Antibody Recognition of a Helix-Turn-Helix Type 11 Domain-Containing Protein

Target, Helix-turn-helix type 11 domain-containing protein (possibly one domain of it): MSFEEAKKIIKAMIKQNNKVSRKDISIKLGVSEKTITRYINEIPSIKYVGWGKYGHWIISQNVPQDVSQNVPRRS
Starting antibody Fv, with heavy chain (HC) and light chain (LC) each numbered sequentially from its first residue: VH: EVQLQQSGTVLARPGTSVKMSCKASGYTFTDYYIHWVKQRPGQGLEWIGSIYIPNGKTNYKQKFKGKAKLTAVTSASTAYMEVNSLTNEDSAVYYCTRGLNGNILGYWGQGTLVTVSA VL: DIQMTQTTSSLSASLGDRVTIGCRASQDVSDYLNWYQQKPDGAVRLLIYYADTLFSGVPSRFSGSGSGTHFSLTISNLEQEDIGTYFCHQDYSLPETFGSGTKLEIK

Predicted structure:
Amino acid sequence: MSFEEAKKIIKAMIKQNNKVSRKDISIKLGVSEKTITRYINEIPSIKYVGWGKYGHWIISQNVPQDVSQNVPRRS
Amino acid sequence: EVQLQQSGTVLARPGTSVKMSCKASGYTFTDYYIHWVKQRPGQGLEWIGSIYIPNGKTNYKQKFKGKAKLTAVTSASTAYMEVNSLTNEDSAVYYCTRGLNGNILGYWGQGTLVTVSA
Amino acid sequence: DIQMTQTTSSLSASLGDRVTIGCRASQDVSDYLNWYQQKPDGAVRLLIYYADTLFSGVPSRFSGSGSGTHFSLTISNLEQEDIGTYFCHQDYSLPETFGSGTKLEIK
């Protein structure tokens, strides 16, 4: 599986459930959680907001303040 | 390269306020948390609070609510912390830090020394 | 608040040694445990996040392990530049908290 394919799946999982765990993503992709951490670090539009299990993922436009929007979007 | 440049040493009198700055460069300022950390002389690190730059939302450790105020000016890529009603207990080095993807303190400023004396 | 305990406040070791620094959380923090180095001049840098993930630019002689409540940082092949104070930190829940630090000296 290419990184671009993994990136699409990760973004889709976050859009479906913005509280999806790194573990659930790792099971879906068939890779370790450490690999998922590395993948997410290489996707600048993915951010984690909040702390521990009380936080959630967002997919940002990675653009300065004039285009920042409330997150998450409804799916 | 990510850099956080903090304002210089402050000598302050008890009962006054200080506002220190943290100027960010080398990244998109509006994508990340900025956190503030206190270290008294010879002591460990203490988290003060955070500001989520995209929306300005703050979180404070309870003891710093009403004591510290976190703000940012996004057009200047600068975060600020104001500490009011200074006492000797506020004499410390104050660090600003940028979160990674979340609240991991990935990049640190050089610190601002505040000395409060009568 | 989650209390982070580093029972060893200081330790002294020789160049080339392997040292291990422990950290205990008063409650389960999962893998939301990070390690920082503070140099003698006050400069602080991230070493390890998510308990065992090495931060970019950090030498591979640093490693982390643990989950839940018991964690450790290991420094292999100790070098002179490793002098400093090492802090564990949890970002699992508010407020974020640090251990009291472990000062490492090279004899």
């Amino acid at each position: 599986m290419s990184f671009e394919e993994a990136k699409k799946i990760i973004k889709a999982m976050i859009k479906q459930n913005n509280k999806v765990s790194r573990k659930d993503i790792s099971i879906k992709l068939g890779v370790s959680e450490k690999t998922i951490t590395r993948y997410i670090n290489e996707i600048p539009s993915i951010k984690y907001v909040g702390w521990g299990k009380y936080g959630h993922w967002i997919i940002s436009q990675n653009v300065p303040q004039d285009v920042s929007q409330n997150v998450p979007r409804r799916s | 390269e990510v850099q956080l440049q903090q304002s210089g040493t402050v000598l302050a009198r008890p009962g006054t306020s200080v506002k220190m700055s943290c100027k960010a460069s080398g990244y998109t300022f509006t994508d990340y948390y900025i956190h503030w950390v206190k270290q008294r002389p010879g002591q460990g690190l203490e988290w003060i609070g955070s500001i989520y730059i995209p929306n300005g939302k703050t979180n404070y450790k309870q003891k710093f609510k009403g004591k510290a105020k976190l703000t940012a000016v996004t057009s200047a890529s600068t975060a600020y912390m104001e500490v009011n009603s200074l006492t000797n207990e506020d004499s410390a080095v104050y660090y600003c830090t940028r979160g990674l993807n979340g609240n991991i303190l990935g990049y640190w400023g050089q610190g601002t020394l505040v000395t409060v004396s009568a | 608040d989650i209390q982070m305990t580093q029972t060893t406040s200081s330790l002294s070791a020789s160049l080339g040694d392997r040292v291990t620094i422990g950290c205990r959380a008063s409650q389960d923090v999962s893998d939301y445990l990070n390690w920082y180095q503070q140099k003698p001049d006050g400069a602080v840098r991230l070493l390890i996040y998510y308990a065992d993930t090495l931060f970019s630019g950090v030498p591979s002689r640093f490693s982390g392990s643990g989950s839940g409540t018991h964690f450790s940082l290991t420094i292999s092949n100790l070098e002179q530049e490793d002098i400093g104070t090492y802090f564990c930190h949890q970002d699992y829940s508010l407020p974020e908290t640090f251990g009291s630090g472990t000062k490492l000296e090279i004899k």

Structures and outcomes alike were computed, not measured: each effect on binding was judged from how a structure prediction model rated the interface, and whether any of these antibodies binds is unknown.

Candidate 1. Two substitutions were made in the starting design, HC Tyr33→Ile in CDR-H1 and LC Tyr92→Lys in CDR-L3. Together they were predicted to be strongly harmful, and the starting design remained the running best. HC Tyr33 had packed against target Trp51 and hydrogen-bonded through its side chain to the backbone of Gly50. LC Tyr92 had packed on Gly52 and paired with it backbone to backbone. The variant's placement was too uncertain to read new contacts. A likely reason is that isoleucine has neither an aromatic ring nor a hydroxyl, while lysine brought positive charge near target Lys53.

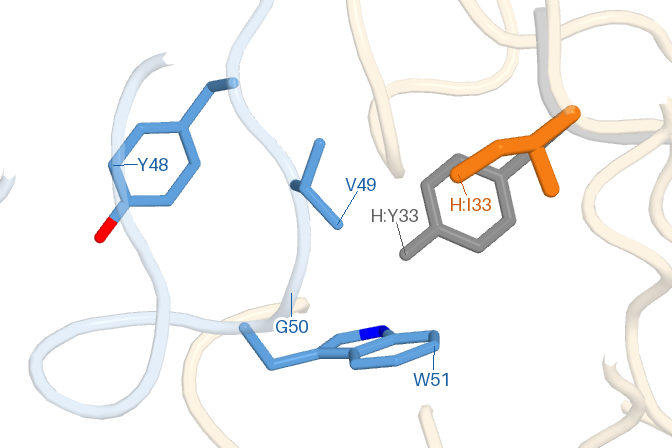
HC Tyr33→Ile laid onto the earlier design's pose, with the old side chain in gray, the new one in orange and target residues Tyr48, Val49, Gly50 and Trp51 in blue. The close-ups each come from a single predicted structure, whose polar contacts are dashed; some don't hold up in repeat predictions, and the text doesn't count them.

Candidate 2. HC Asn101→Ile in CDR-H3 was combined with LC Ser93→Tyr and LC Glu96→Gln in CDR-L3. The set was disfavored by the calculation, so the starting design stayed in place. HC Asn101 had packed on target Lys47, and its side chain had hydrogen-bonded to the backbone of Ile46 and Tyr48. LC Glu96 had hydrogen-bonded to and packed on Trp51, while LC Ser93 had only grazed that residue. No reliable new contacts could be assigned. Isoleucine cannot form side-chain hydrogen bonds, which may account for part of the loss, but the three effects cannot be separated.

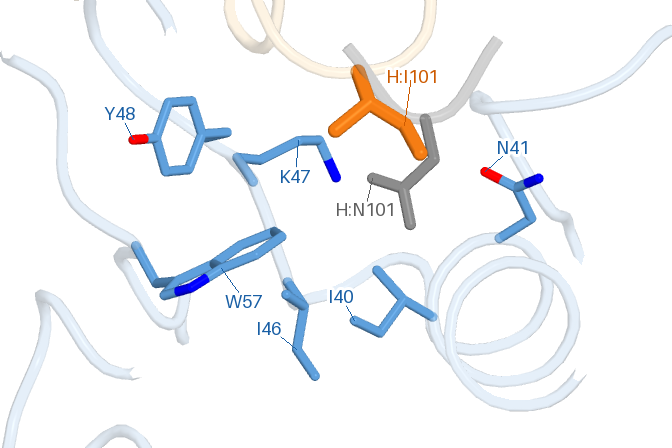
HC Asn101→Ile, shown with target residues Ile40, Asn41, Ile46, Lys47, Tyr48 and Trp57.

Candidate 3. This candidate paired HC Tyr52→Arg in CDR-H2 with LC Tyr92→His in CDR-L3. The predicted effect was neutral, and the pair was not carried forward. HC Arg52 still packed on target Val49, as the tyrosine had. LC His92 kept the backbone pairing with Gly52 but lost the side-chain packing there, and the antibody shifted somewhat on the target. The retained contacts probably explain why so little changed: the long arginine could still cover Val49, and the pairing at Gly52 did not depend on the side chain.

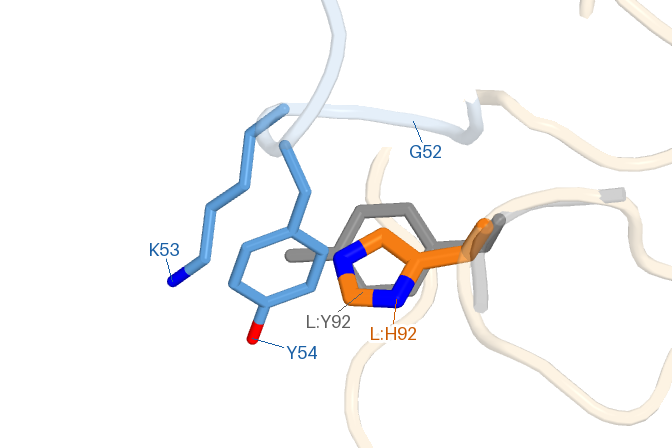
LC Tyr92→His, shown with target residues Gly52, Lys53 and Tyr54.

Candidate 4. LC Asp31→Trp in CDR-L1 and LC Tyr50→Leu in CDR-L2 were introduced together. Predicted affinity fell, and the starting design was retained. LC Asp31 had formed a salt bridge with target Arg22, although it also lay near the like-charged Glu33. LC Tyr50 had packed on Arg22 and Thr37. The model gave no dependable placement for either replacement. The plainest inference is that uncharged tryptophan could not replace the salt bridge; how much the leucine contributed is unknown.

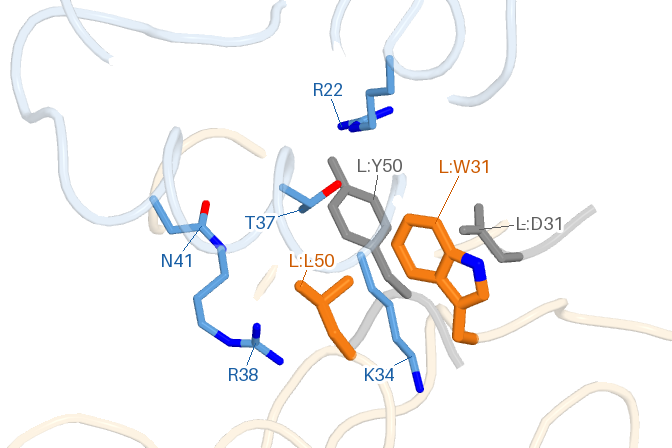
LC Tyr50→Leu and LC Asp31→Trp, shown with target residues Arg22, Lys34, Thr37, Arg38 and Asn41.

Candidate 5. The substitutions here were LC Thr53→Ile in CDR-L2 and LC Pro95→Ile in CDR-L3. The pair underperformed the running best in silico and was set aside. LC Thr53 had made only marginal contact with target Lys34, and LC Pro95 had no steady contact at all. Neither isoleucine could be placed with confidence. The earlier contacts therefore do not explain the result, though a greasy side chain beside charged Lys34 may have been a poor match.

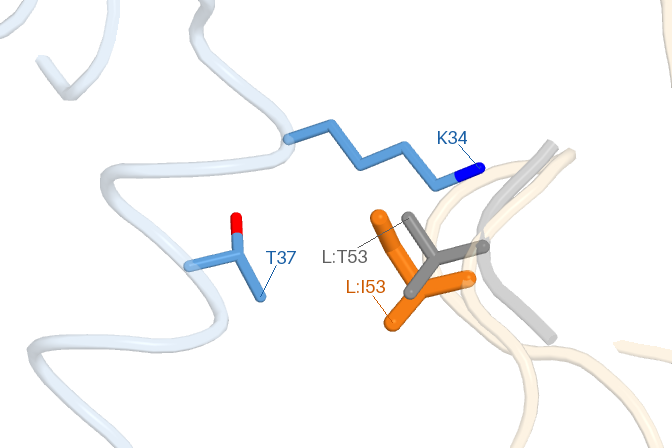
LC Thr53→Ile, shown with target residues Lys34 and Thr37.

Candidate 6. Three substitutions were combined: HC Ser50→Arg in CDR-H2, HC Gly102→Lys in CDR-H3 and LC Tyr50→Ile in CDR-L2. The calculation disfavored them by a wide margin, leaving the starting design unchanged. HC Ser50 had lightly touched target Trp51, HC Gly102 had lightly touched Tyr48, and LC Tyr50 had packed on Arg22 and Thr37. The new interface was too uncertain to describe. Two small residues had become long, positively charged ones, and crowding is a reasonable suspect, but no single change can be blamed.

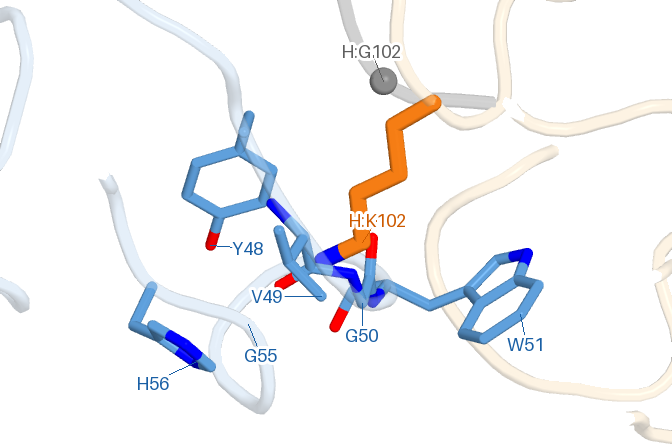
HC Gly102→Lys laid onto the earlier design's pose, with target residues Tyr48, Val49, Gly50, Trp51, Gly55 and His56.

Candidate 7. HC Ser50→Glu in CDR-H2 was joined by LC Leu94→Val in CDR-L3. This pair was also predicted to be strongly harmful, and nothing was carried forward. HC Ser50 had been a slight neighbor of target Trp51, whereas LC Leu94 had packed on it directly. Neither new contact could be trusted. Glutamate is larger than serine and charged, which may have suited the surroundings of Trp51 badly, and valine offered less surface than leucine for covering the ring.

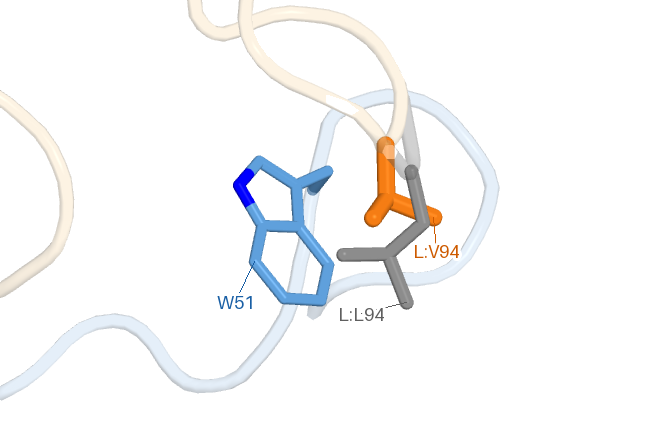
LC Leu94→Val, shown with target residue Trp51.

Candidate 8. Two neighboring CDR-L3 positions changed, LC Tyr92→Leu and LC Leu94→Phe. The predicted effect was negative, so the starting design still stood. LC Tyr92 had packed on target Gly52 and paired with its backbone, and LC Leu94 had packed on Trp51. The variant's contacts could not be resolved. Leucine at 92 had no polar group to offer nearby Lys53, a possible weakness. The phenylalanine might have been expected to stack well on Trp51, so its part in the result remains unclear.

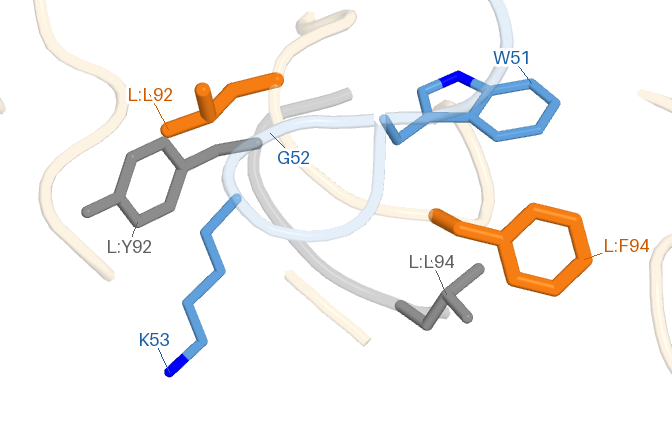
LC Tyr92→Leu and LC Leu94→Phe, shown with target residues Trp51, Gly52 and Lys53.

Candidate 9. HC Tyr33→Asn in CDR-H1, HC Tyr52→Trp in CDR-H2 and LC Thr53→Ile in CDR-L2 were tested as a set. They were predicted to be harmful, and the starting design was kept. HC Tyr33 had packed on target Trp51 and hydrogen-bonded to the backbone of Gly50; HC Tyr52 had packed on Val49; LC Thr53 had made slight contact with Lys34. No firm new contacts emerged. Asparagine is polar but lacks the ring that had covered Trp51, a plausible source of loss within an unresolved combination.

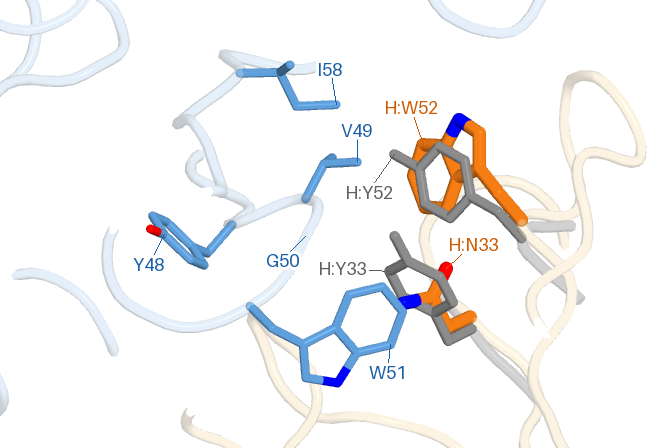
HC Tyr52→Trp and HC Tyr33→Asn, shown with target residues Tyr48, Val49, Gly50, Trp51 and Ile58.

Candidate 10. LC Tyr92→Asp and LC Leu94→Pro were introduced together in CDR-L3. The pair was favored by the calculation and became the running best. LC Asp92 kept the backbone pairing with target Gly52, formed a salt bridge with Lys53 and hydrogen-bonded to that residue's backbone. LC Pro94 still packed on Trp51. Elsewhere, HC Trp47 gained packing on Trp51 as HC Tyr33 lost it, and LC Asp91 gained a backbone pairing with Gly52. The opposite charges of aspartate and Lys53 offer the simplest explanation, although the proline was not tested alone.

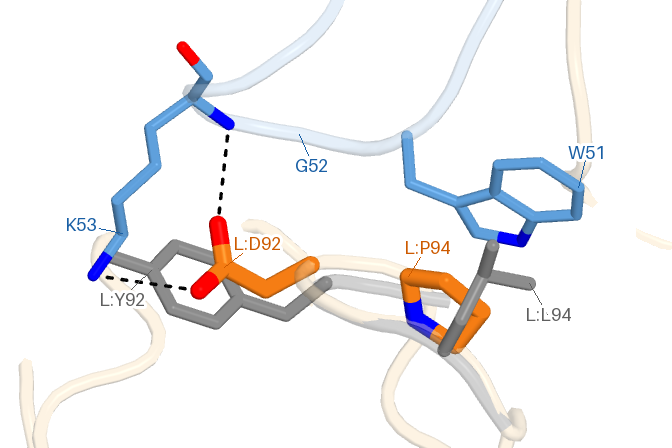
LC Tyr92→Asp and LC Leu94→Pro, shown with target residues Trp51, Gly52 and Lys53.

Candidate 11. To the new running best were added HC Asp31→Glu in CDR-H1, LC Thr53→Asn in CDR-L2 and LC Pro94→Tyr in CDR-L3. Predicted affinity rose again, and all three were carried forward. The pose shifted. HC Glu31 now hydrogen-bonded through its backbone to target Lys47, where the aspartate had packed; LC Asn53 packed on Thr37; and LC Tyr94 packed on Trp51, as the proline had. HC Tyr33 exchanged its hydrogen bond to the Gly50 backbone for one to Tyr48, while HC Asn101 lost one to Tyr48. Tyrosine's larger aromatic surface against Trp51 may have helped, but the three contributions were not isolated.

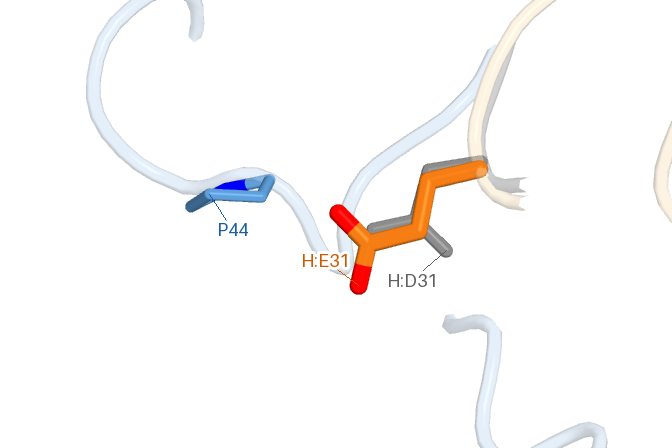
HC Asp31→Glu, with the old binder laid onto the new pose, near target residue Pro44.

Candidate 12. HC Tyr52→Ser in CDR-H2 was made alongside LC Glu96→Val in CDR-L3. The pair fell far behind the running best in silico and was dropped. In the shifted pose, HC Tyr52 had packed on target Ile58; HC Ser52 made no steady contact. LC Val96 packed on Trp51 but gave up the glutamate's hydrogen bond to it. HC Tyr32 and HC Asn101 also lost their packing on Lys47. Serine was probably too small to cover Ile58, though the valine may have shared in the damage.

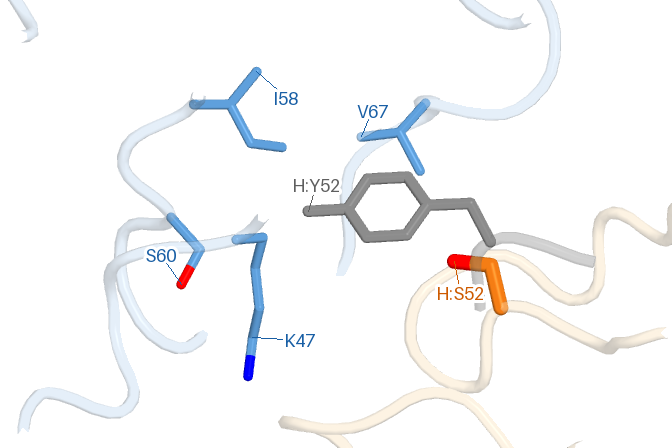
HC Tyr52→Ser, shown with target residues Lys47, Ile58, Ser60 and Val67.

Candidate 13. HC Tyr32→Arg in CDR-H1 and HC Asn101→Ser in CDR-H3 came next. Both were rejected together, with a large predicted loss. HC Arg32 hydrogen-bonded to the backbone of target Asn41 and Pro44 but sat close to Lys47, on which the tyrosine had packed. HC Ser101 kept the backbone pairing with Tyr48 yet lost the asparagine's packing on Lys47. Some packing appeared elsewhere, on Pro44, Asn41 and Trp51, while LC Asn53 lost its contact with Thr37. Repulsion between arginine and Lys47 probably outweighed the gains, with the shorter serine a possible second cause.

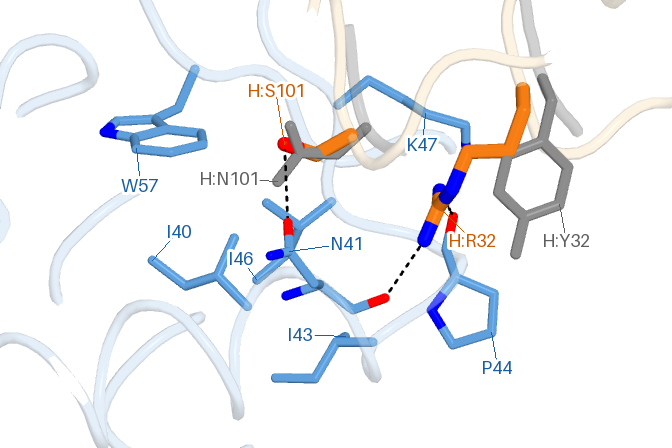
HC Asn101→Ser and HC Tyr32→Arg, shown with target residues Ile40, Asn41, Ile43, Pro44, Ile46, Lys47 and Trp57.

Candidate 14. HC Tyr32→Ile in CDR-H1 was combined with HC Leu100→Asn in CDR-H3. The calculation placed the pair below the running best, which was left as it was. HC Ile32 still packed on target Lys47, and HC Asn100 moved from slight contact with Asn41 and Lys47 to packing on Val71. As the pose shifted, HC Tyr33 lost its hydrogen bond to the Tyr48 backbone, gaining packing on Val49, and HC Asn101 lost its backbone pairing with Tyr48. Polar asparagine was perhaps a poor partner for greasy Val71, but the lost bonds at Tyr48 could matter as much.

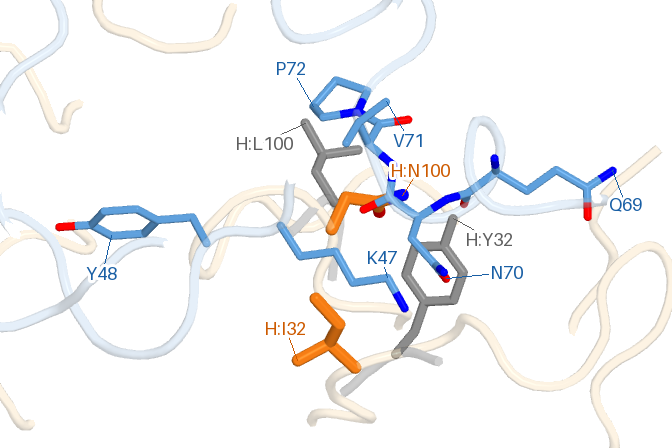
HC Leu100→Asn and HC Tyr32→Ile, with the old binder laid onto the new pose, near target residues Lys47, Tyr48, Gln69, Asn70, Val71 and Pro72.

Candidate 15. The next pair was HC Asn101→Gln in CDR-H3 and LC Ser93→Gly in CDR-L3. It was predicted to be helpful and became the running best. HC Gln101 kept the packing on target Lys47 and the backbone pairing with Tyr48, then added packing on Ile40 and Trp57 and a hydrogen bond to Asn41. LC Gly93 retained only a slight touch on Trp51, and the pose shifted. Glutamine is longer than asparagine while keeping the same polar group, which probably let it reach more of the target; the glycine's share is unknown.

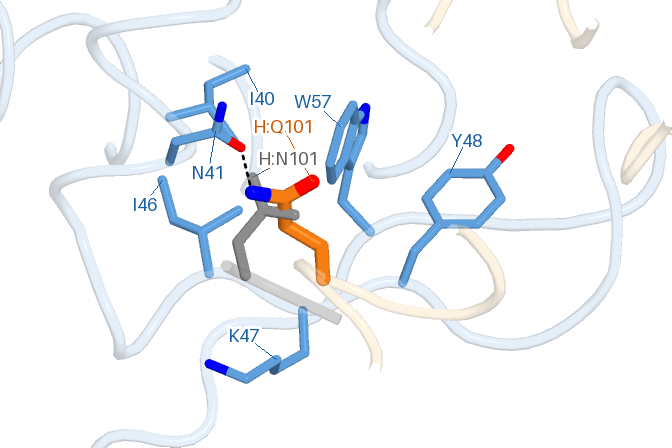
HC Asn101→Gln, shown with target residues Ile40, Asn41, Ile46, Lys47, Tyr48 and Trp57.

Candidate 16. HC Tyr32→Phe in CDR-H1 and LC Val29→Ile in CDR-L1 were both conservative substitutions. Even so, the predicted effect was negative, and neither was kept. HC Phe32 packed on target Lys47 just as the tyrosine had, and LC Ile29 stayed at the same slight distance from Lys53 as the valine. The listed contacts thus do not explain the loss. Phenylalanine lacks tyrosine's hydroxyl, but no target contact had been assigned to that group.

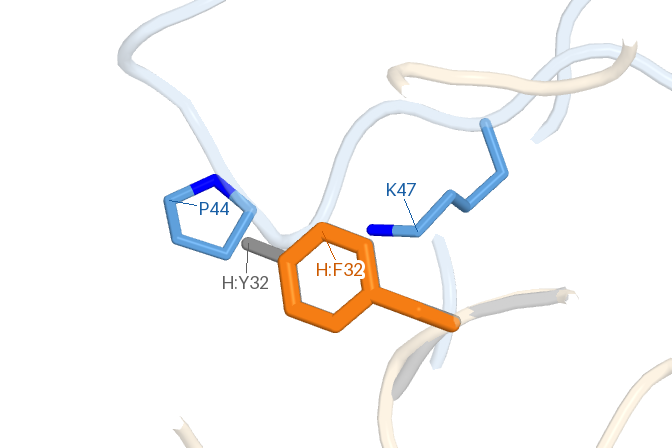
HC Tyr32→Phe, with the old binder laid onto the new pose, near target residues Pro44 and Lys47.

Candidate 17. HC Asn59→Tyr in CDR-H2, LC Tyr32→Trp in CDR-L1 and LC Asp92→Arg in CDR-L3 were substituted together. The set was predicted to be severely harmful and was not adopted. HC Asn59 had packed on target Trp51 and LC Tyr32 on Gly52, while LC Asp92 had held Lys53 through a salt bridge and a hydrogen bond to its backbone. The new arrangement could not be defined reliably. Reversing the charge at LC 92 would replace attraction to Lys53 with repulsion, a likely contributor, though the two larger aromatic residues were not tested separately.

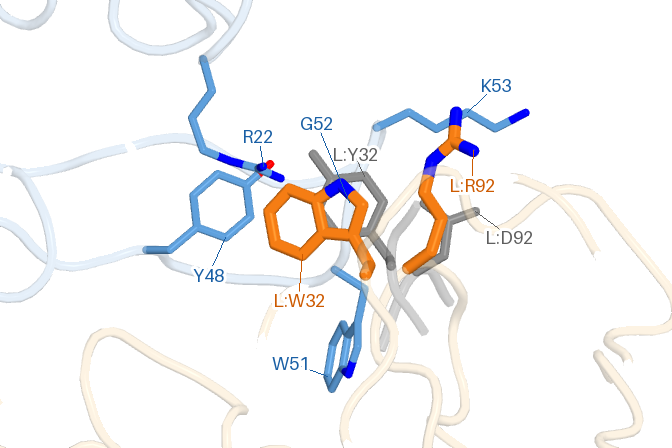
LC Asp92→Arg and LC Tyr32→Trp, shown with target residues Arg22, Tyr48, Trp51, Gly52 and Lys53.

The best design overall was candidate 15, predicted to be far better than the starting design. It carried HC Asp31→Glu and Asn101→Gln, with LC Thr53→Asn, Tyr92→Asp, Ser93→Gly and Leu94→Tyr.

Final antibody Fv, HC and LC: VH: EVQLQQSGTVLARPGTSVKMSCKASGYTFTEYYIHWVKQRPGQGLEWIGSIYIPNGKTNYKQKFKGKAKLTAVTSASTAYMEVNSLTNEDSAVYYCTRGLQGNILGYWGQGTLVTVSA VL: DIQMTQTTSSLSASLGDRVTIGCRASQDVSDYLNWYQQKPDGAVRLLIYYADNLFSGVPSRFSGSGSGTHFSLTISNLEQEDIGTYFCHQDDGYPETFGSGTKLEIK

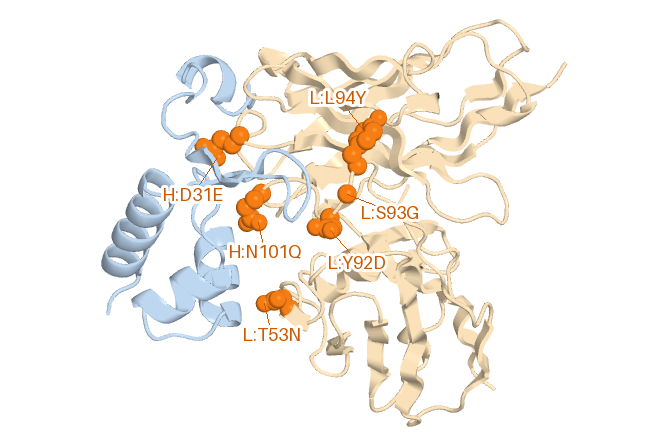
The whole final complex, with the target in pale blue, the binder in pale orange and the side chains that differ from the start as orange spheres.

What this target wanted, according to the predictions, was a binder that matched charge around an exposed tryptophan and reached into the groove beside it. At LC 92, facing target Lys53, they favored an acidic side chain; histidine was tolerated, while lysine, leucine and arginine all appeared in losing combinations. LC Asp31 offered a similar match to Arg22. At HC 101, a polar side chain with reach was favored: glutamine did best, and isoleucine and serine fared poorly in company.

Around Trp51, the final design relied on LC Tyr94, HC Asn59 and HC Asn103 for packing, with LC Glu96 adding a hydrogen bond. Tyrosine at LC 94 belonged to a winning set, but phenylalanine belonged to a losing one, so an aromatic ring alone was no guarantee. Both replacements of LC Glu96 came in losing sets, which makes keeping it the cautious choice.

The tyrosines at HC 32 and 33 were best left alone, since every replacement tried there was in a losing combination. HC 52 needed enough side chain to cover Val49 or Ile58: arginine was neutral, serine was part of a large loss, and tryptophan's failure was not isolated. The predictions also advised against charged residues at HC 50, added positive charge near Lys47 or Lys53, and isoleucine at LC 53, where asparagine was accepted. Because nearly every lesson comes from combined substitutions, each would be firmer after testing one change at a time.